Side-chain substitutions in a minibinder for a ribosomal subunit interface protein

The target was a ribosomal subunit interface protein from Nitrospirota, or possibly one domain of it.

Target sequence: MQILVNTDNHIEGSEELTRQTEAVVRHALERFSRQITRVEVFYTDEDSGARSTERDKRCLIEVHAAGLKPIAAGERGATVEQALNAAADTVEETLDRTLGRLHDTKQRRPGKAA

Starting binder sequence: MKIKIKSENKKEKGEAIAYFLNLEAGITININIDLFEKTASIYVMDDDVFISVNFSYKSTPEEAYKEAKRIGLKIAEKILKKRLQ

In silico complex, binder last:
């Protein structure tokens, strides 16, 4: 499973951000890894003004699975970490509903549903 | 009304081109032009709304982006209109 991290010009990319992003995405999505060809993560800081603490960080996760249209979730938070965790949870839930029978014995009932 | 684009940039990563559009009023558009699968994906966000649209294209990546951008801006204008009520 290949994970690509893209940052808007208002967010400085770093090795730490990339490593954190990969860890969160792998943890959330590893049970779907046989179907996933790549994951693209996009970070945006919408506003650099006085209201940056108003959950202006945005994270979009786009999942490419074999034979499917891309599946995506976008979330926001006061920090990139918060936005990332929210987006990862949402995309995992979406994949579970979309691919629901892949791991019938493991994730059918309790899942990471919101 | 016409919504203003505050910034527009792109990042190329092998098999895709990622576009970032920051609009006025706290709206962002992300567009991903997949060069291999030939899909254009459009994601429009503000504080409360997340809207996604995608389409397959047979045109050039540049033409696909132009259409995707048009669609994204129309969605953003609808979001802004609802928010200003």
């Amino acid at each position: 499973m290949q994970i690509l991290v893209n940052t808007d010009n208002h967010i400085e990319g770093s090795e730490e951000l990339t490593r954190q992003t990969e860890a969160v995405v792998r943890h959330a999505l590893e049970r779907f890894s046989r179907q996933i060809t790549r994951v693209e993560v996009f970070y945006t800081d919408e506003d650099s003004g006085a209201r940056s603490t108003e959950r202006d960080k945005r994270c979009l996760i786009e999942v490419h699975a074999a034979g499917l249209k891309p599946i995506a979730a976008g979330e926001r938070g006061a920090t990139v970490e918060q936005a990332l965790n929210a987006a990862a949870d949402t995309v995992e839930e979406t994949l579970d509903r979309t691919l629901g029978r892949l791991h019938d014995t493991k994730q059918r009932r309790p899942g990471k549903a919101a | 009304m016409k919504i203003k684009i505050k910034s527009e940039n792109k990042k190329e990563k092998g098999e895709a081109i990622a576009y970032f559009l920051n609009l006025e009023a706290g709206i962002t558009i992300n567009i991903n032009i997949d060069l291999f699968e030939k899909t254009a994906s459009i994601y429009v966000m503000d504080d409360d709304v997340f809207i996604s649209v995608n389409f397959s294209y047979k045109s050039t990546p540049e033409e696909a982006y132009k259409e995707a951008k048009r669609i994204g801006l129309k969605i953003a204008e609808k979001i802004l209109k609802k928010r200003l009520q």

All structures and changes in binding described here came from computer prediction, and none was measured experimentally.

The first step changed the binder's Asn22 to His, Asp48 to Gly and Phe50 to His. The variant came out behind in the prediction, and the starting design remained the template, the best design so far. Asn22 had hydrogen bonded to the target's Asp8 and His10, Phe50 had lain against its Leu60, Ala72, Ala73 and Gly74, and Asp48 had no steady partner. The variant could not be placed reliably, so its contacts offered no explanation.

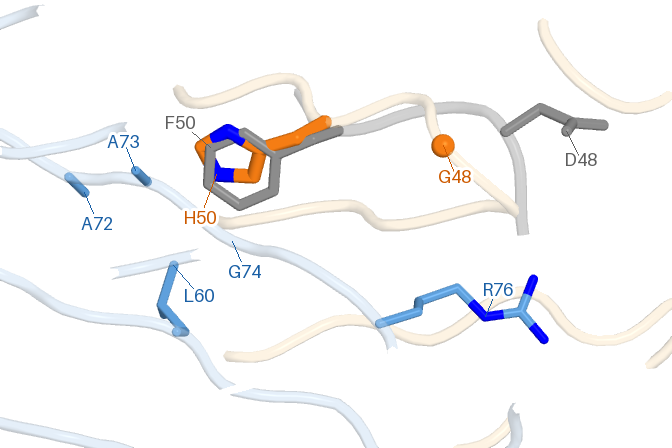
Phe50 to His and Asp48 to Gly, with old side chains in gray, new ones in orange and the target's Leu60, Ala72, Ala73, Gly74 and Arg76 in blue. Only one of the repeated predictions is pictured each time, with dashes for its possible hydrogen bonds; the discussion ignores those that don't recur across predictions.

Arg83 to Lys, in the binder's helix, left the prediction essentially level and was not kept. Neither side chain made lasting contact with the target.

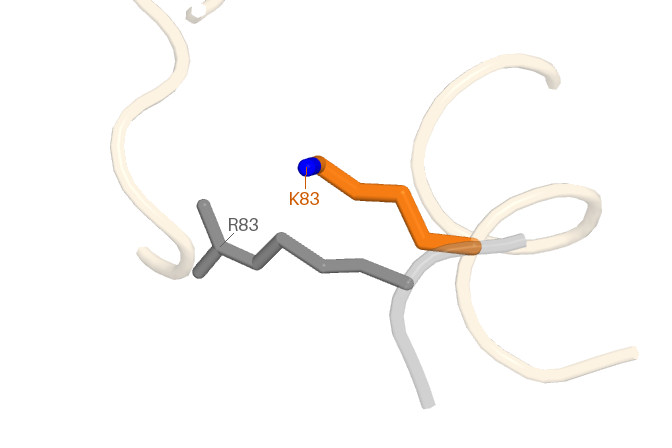
Arg83 to Lys, with no target residue near enough to draw.

With two loop substitutions, Glu15 to Leu and Asp47 to Asn, the modelled interface improved, and this became the template. Position 15 merely traded a glancing contact with the target's Arg38 for one with its Gln2. Asp47 had formed salt bridges with the target's Arg58 and Arg76 but lay near its like-charged Asp56. Neutral Asn hydrogen bonded to both arginines without that repulsion, although neither substitution could be credited separately.

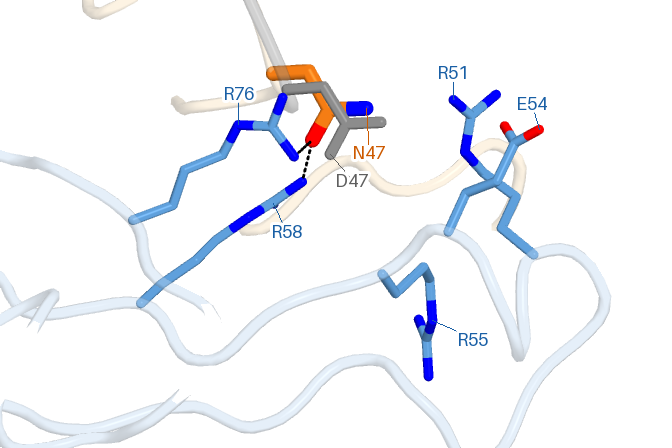
Asp47 to Asn near the target's Arg55, Arg58 and Arg76.

The next step combined Asn9 to Ser, Glu12 to Lys and Asn47 to Glu. It came out behind in the prediction and was dropped. The binder's Asn9 had hydrogen bonded to the target's Asp8 and rested against the target's Asn9, which the shorter Ser only grazed. Glu47 still touched the target's Arg76 but lost the hydrogen bonds to both arginines, while position 12 stayed out of contact. Either loss could have mattered.

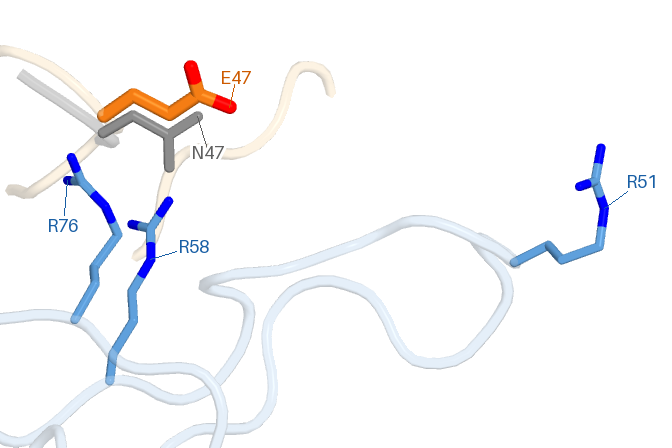
Asn47 to Glu beside the target's Arg51, Arg58 and Arg76.

Phe36 to Ile came out ahead in the prediction and entered the template. Neither residue at this loop position engaged the target. The binder's Lys13 newly settled against the target's Asn6, so the effect may have been indirect.

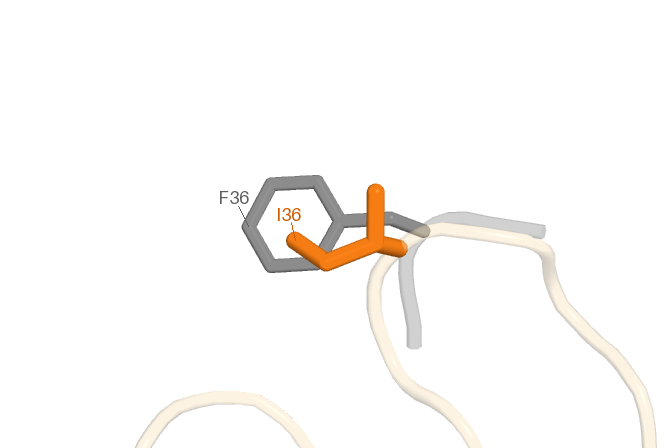
Phe36 to Ile, with no target residue close enough to show.

When Phe50 was changed to Trp, the modelled interface deteriorated sharply, and Phe stayed. On the binder's fifth strand, Phe had covered the target's Leu60, Ala72, Ala73 and Gly74, whereas Trp met only the alanines. The binder's Asn47 also lost its hydrogen bond to the target's Arg58 and its packing against Arg76. The larger ring probably fitted this shallow, nonpolar patch poorly.

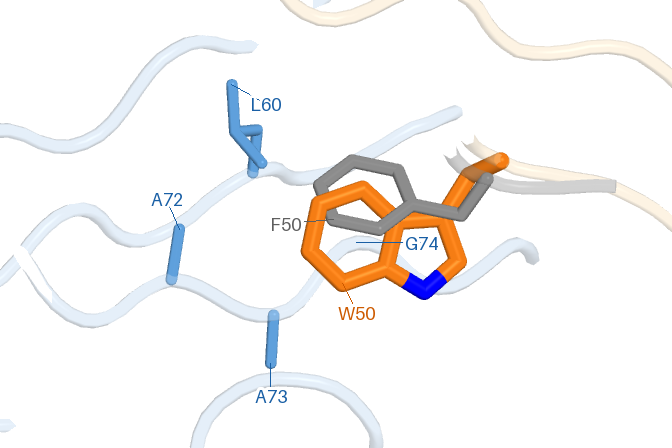
Phe50 to Trp at the target's Leu60, Ala72, Ala73 and Gly74.

Asn9 to Glu, Lys13 to Gln and Asn22 to Lys together improved the modelled interface, and all were carried forward. Glu9, on the first strand, hydrogen bonded to both backbone and side chain of the target's Asn9, despite the like charge of nearby Asp8. Gln13, previously just a packing contact as Lys, added hydrogen bonds to the target's Asn6 and Val5 backbone. On the second strand, Lys22 turned a hydrogen bond with the target's Asp8 into a salt bridge and also reached its His10, Thr44 and Asp45 backbone. A long, positive side chain plausibly suited this acidic region, but the gain belonged to the set.

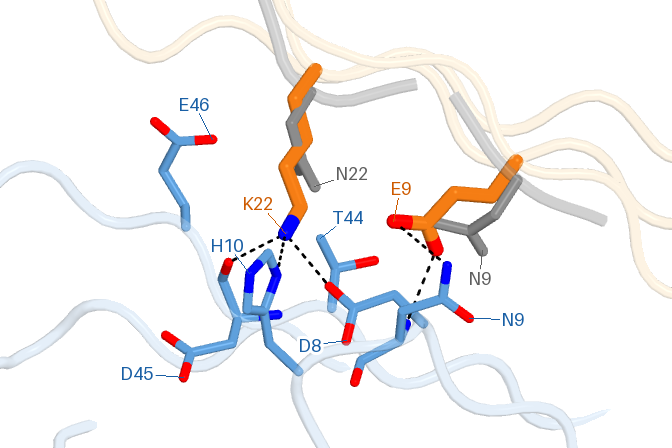
Asn22 to Lys and Asn9 to Glu among the target's Asp8, Asn9, His10, Thr44 and Asp45.

Glu9 to Ala fell behind in the prediction and was discarded. Ala scarcely reached the target's Asn9 and made none of Glu's hydrogen bonds. Those bonds apparently outweighed any repulsion from the target's Asp8.

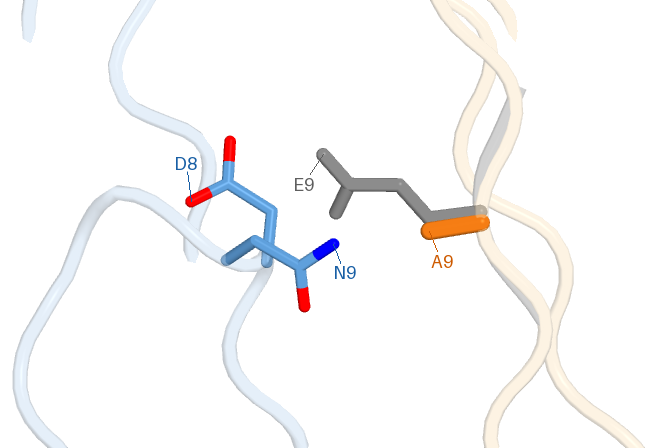
Glu9 to Ala opposite the target's Asp8 and Asn9.

Asn47 to Asp, a return to the starting residue, came out ahead in the prediction and became the template. A hydrogen bond to the target's Arg58 became a salt bridge, the backbone bond to its Arg76 persisted, and the binder's Asp46 gained a backbone bond to Arg76 too. The earlier gain with Asn may therefore have come from Leu15, or the preference may have shifted as the binder changed.

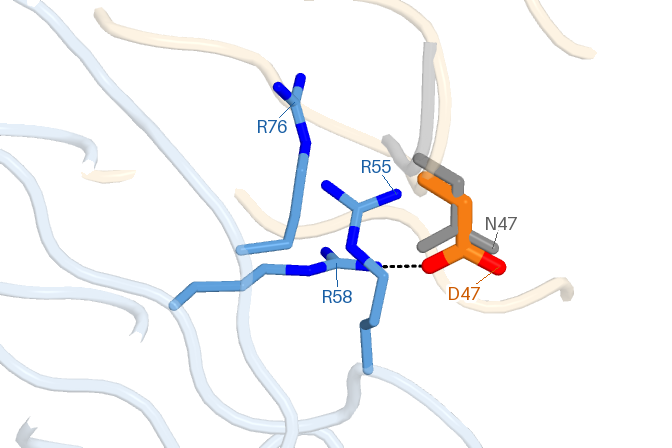
Asn47 to Asp beside the target's Arg55, Arg58 and Arg76.

After Glu9 to Thr and Ser56 to Glu, the modelled interface deteriorated, and the template stood. Thr kept a hydrogen bond to the target's Asn9 but lost that residue's backbone and the contact Glu now made with Asp8. The binder's Thr28 also left the target's Glu46. Position 56 never engaged the target, making position 9 the likelier cause.

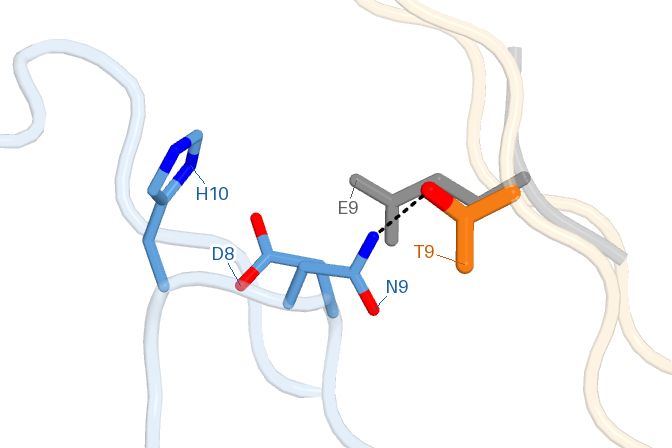
Glu9 to Thr near the target's Asp8, Asn9 and His10.

Ala40 to Val, on the fourth strand, came out behind in the prediction and was not retained. Neither residue contacted the target. The binder's Asp46 lost its backbone bond to the target's Arg76, while the binder's Asp47 gained a salt bridge there, a mixed exchange that did not clearly explain the result.

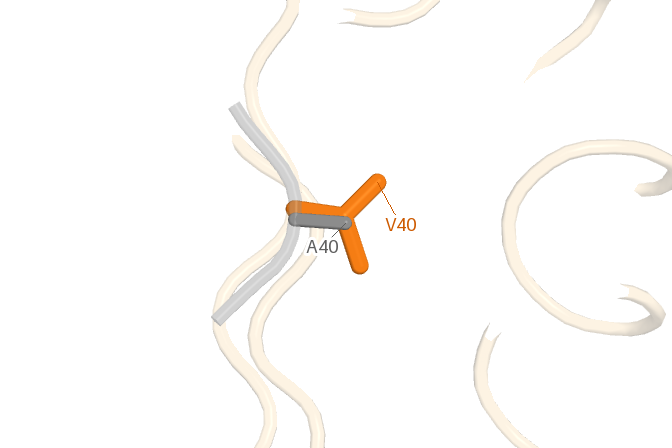
Ala40 to Val, with no target residue within drawing range.

For Ala16 to Ile, on the second strand, the modelled interface deteriorated greatly, so Ala remained. Ala had only brushed the target's Glu40, whereas Ile pressed against its Phe42. However, the binder's Asn32 lost its hydrogen bond to Glu40, and the binder's Asp46 its backbone bond to the target's Arg76. The added bulk may have displaced polar contacts worth more than the new nonpolar one.

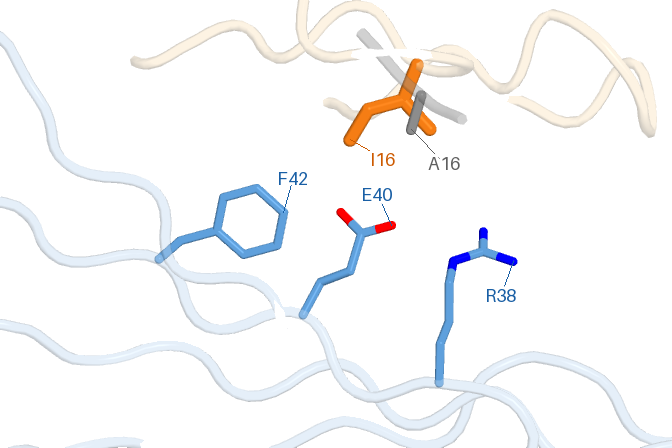
Ala16 to Ile facing the target's Arg38, Glu40 and Phe42.

Glu9 to Asn with Thr28 to Ser came out far behind in the prediction and was set aside. Asn touched the target's Asn9 without hydrogen bonding, and the binder's Lys11 lost its bond to the same residue. On the third strand, Ser28 kept Thr's hydrogen bond to the target's Arg58 but, a methyl group smaller, no longer met its Glu46. The two effects could not be separated.

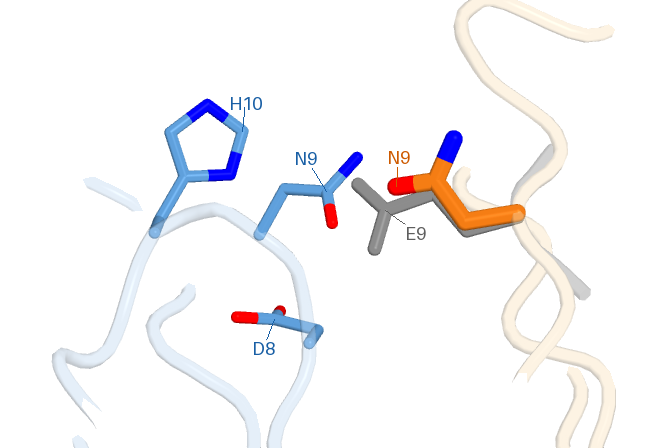
Glu9 to Asn by the target's Asp8, Asn9 and His10.

Pairing Glu9 to Arg with Val49 to Asp made the modelled interface deteriorate markedly, and neither was kept. Although opposite in charge to the target's Asp8, Arg formed no salt bridge, and both it and the binder's Lys11 lacked the former hydrogen bonds to the target's Asn9. Loop residue 49 retained its backbone bond to the target's Arg76, so the contacts pointed more toward position 9.

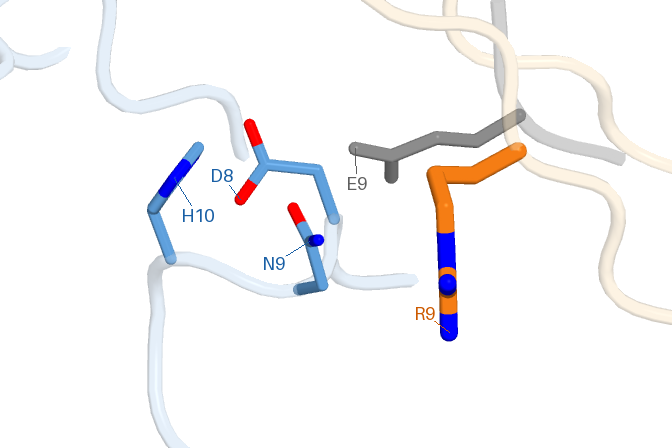
Glu9 to Arg alongside the target's Asp8, Asn9 and His10.

Lys22 to Tyr finished far behind in the prediction, leaving Lys in place. Tyr hydrogen bonded to the target's Asp8 but gave up the salt bridge and the bond to its Asp45 backbone. The binder's Gly26 also lost its backbone bond to the target's Arg58. A rigid, neutral ring seemed a poor replacement for a flexible, charged chain.

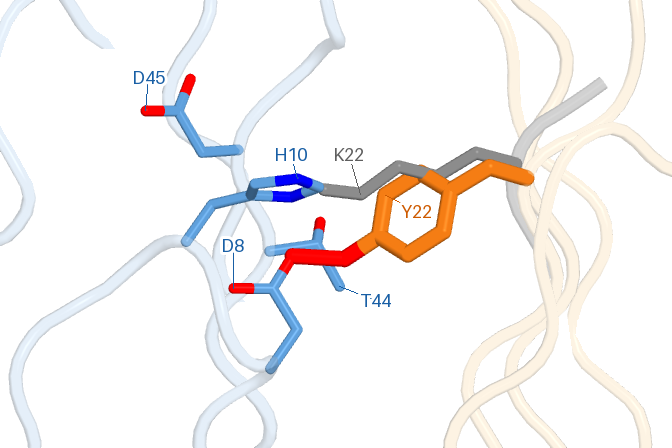
Lys22 to Tyr near the target's Asp8, His10, Thr44 and Asp45.

Glu9 to Asp also caused a large deterioration in the modelled interface and was dropped. Asp preserved the charge and the hydrogen bonds to the target's Asn9 but no longer lay against its Asp8. Elsewhere, the binder's Gln13, Thr28 and Met45 lost packing against the target's Asn6, Glu46 and Glu75, respectively. Making the same bonds with a shorter side chain may have pulled the binder out of position.

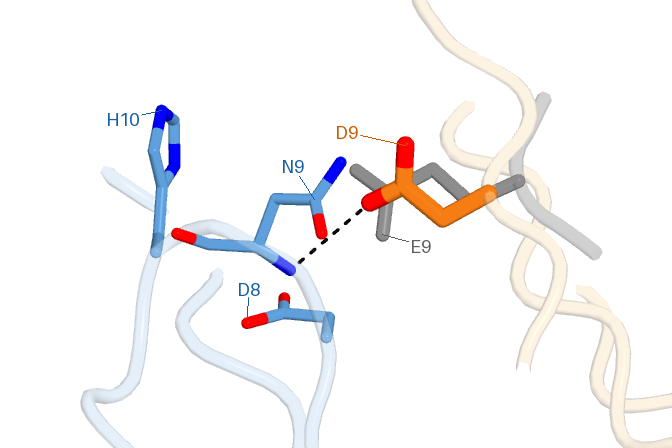
Glu9 to Asp next to the target's Asp8, Asn9 and His10.

Lys22 to Ile together with Thr28 to Ser came out far behind in the prediction, and the template was unchanged. Ile rested against the target's Thr44 and Glu46 but could not replace Lys's polar bonds to Asp8 and Asp45. Ser28 held the target's Arg58 and lost its Glu46, while the binder's Asp47 traded its salt bridge with Arg58 for ones with the target's Arg51 and Arg76. The result was consistent with a need for charge at position 22, though Ser28 may have contributed.

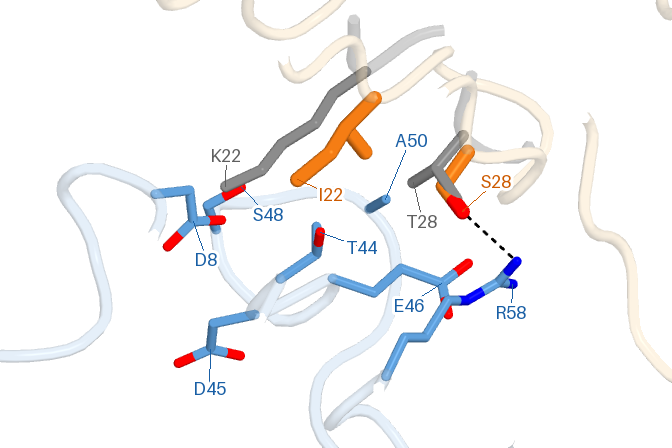
Lys22 to Ile and Thr28 to Ser with the target's Asp8, Thr44, Asp45, Glu46 and Arg58.

Asp48 to Trp left the prediction about even and was not adopted. Both loop residues only skimmed the target's Arg76, which probably explained the tolerance for so different a side chain.

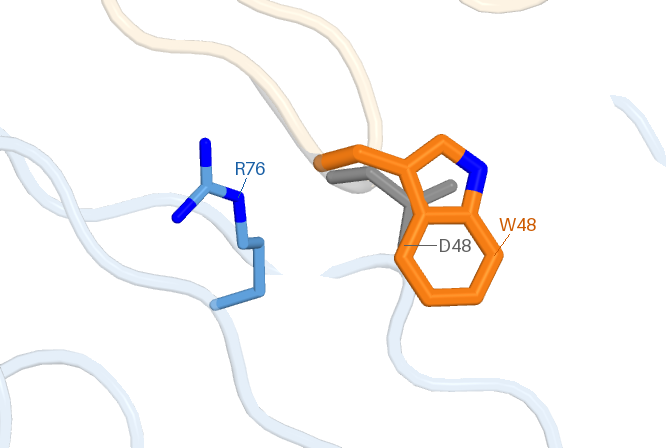
Asp48 to Trp near the target's Arg76.

The best design was the template obtained by restoring Asp47. It carried Glu9, Gln13, Leu15, Lys22 and Ile36, had a confidently modelled interface, and came out far ahead of the starting design in the prediction.

Final binder sequence: MKIKIKSEEKKEQGLAIAYFLKLEAGITININIDLIEKTASIYVMDDDVFISVNFSYKSTPEEAYKEAKRIGLKIAEKILKKRLQ

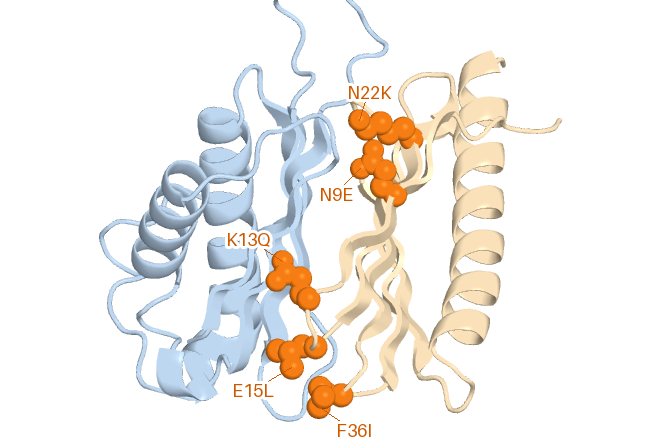
The final complex, with the target in pale blue, the binder in pale orange and side chains differing from the start as orange spheres.

The predictions favored a binder that held the target's strands with a nonpolar centre and well-fitted polar edges. Around the target's Asn6, Asp8 and Asn9, they favored the length and hydrogen bonding of Glu at binder position 9 and the positive charge of Lys at 22, accompanied by Lys11 and Gln13. At the target's Arg58 and Arg76, they favored Asp47, supported by Thr28 and the binder's loop backbone. Phe50 suited the patch around the target's Leu60 and Ala72. The binder's Phe20, Asn32, Tyr43 and Met45 also carried the interface but were never varied. The predictions argued against shortening Glu9, replacing Lys22 with a neutral residue, and adding bulk at binder positions 16, 40 or 50, even where a larger side chain made a new contact.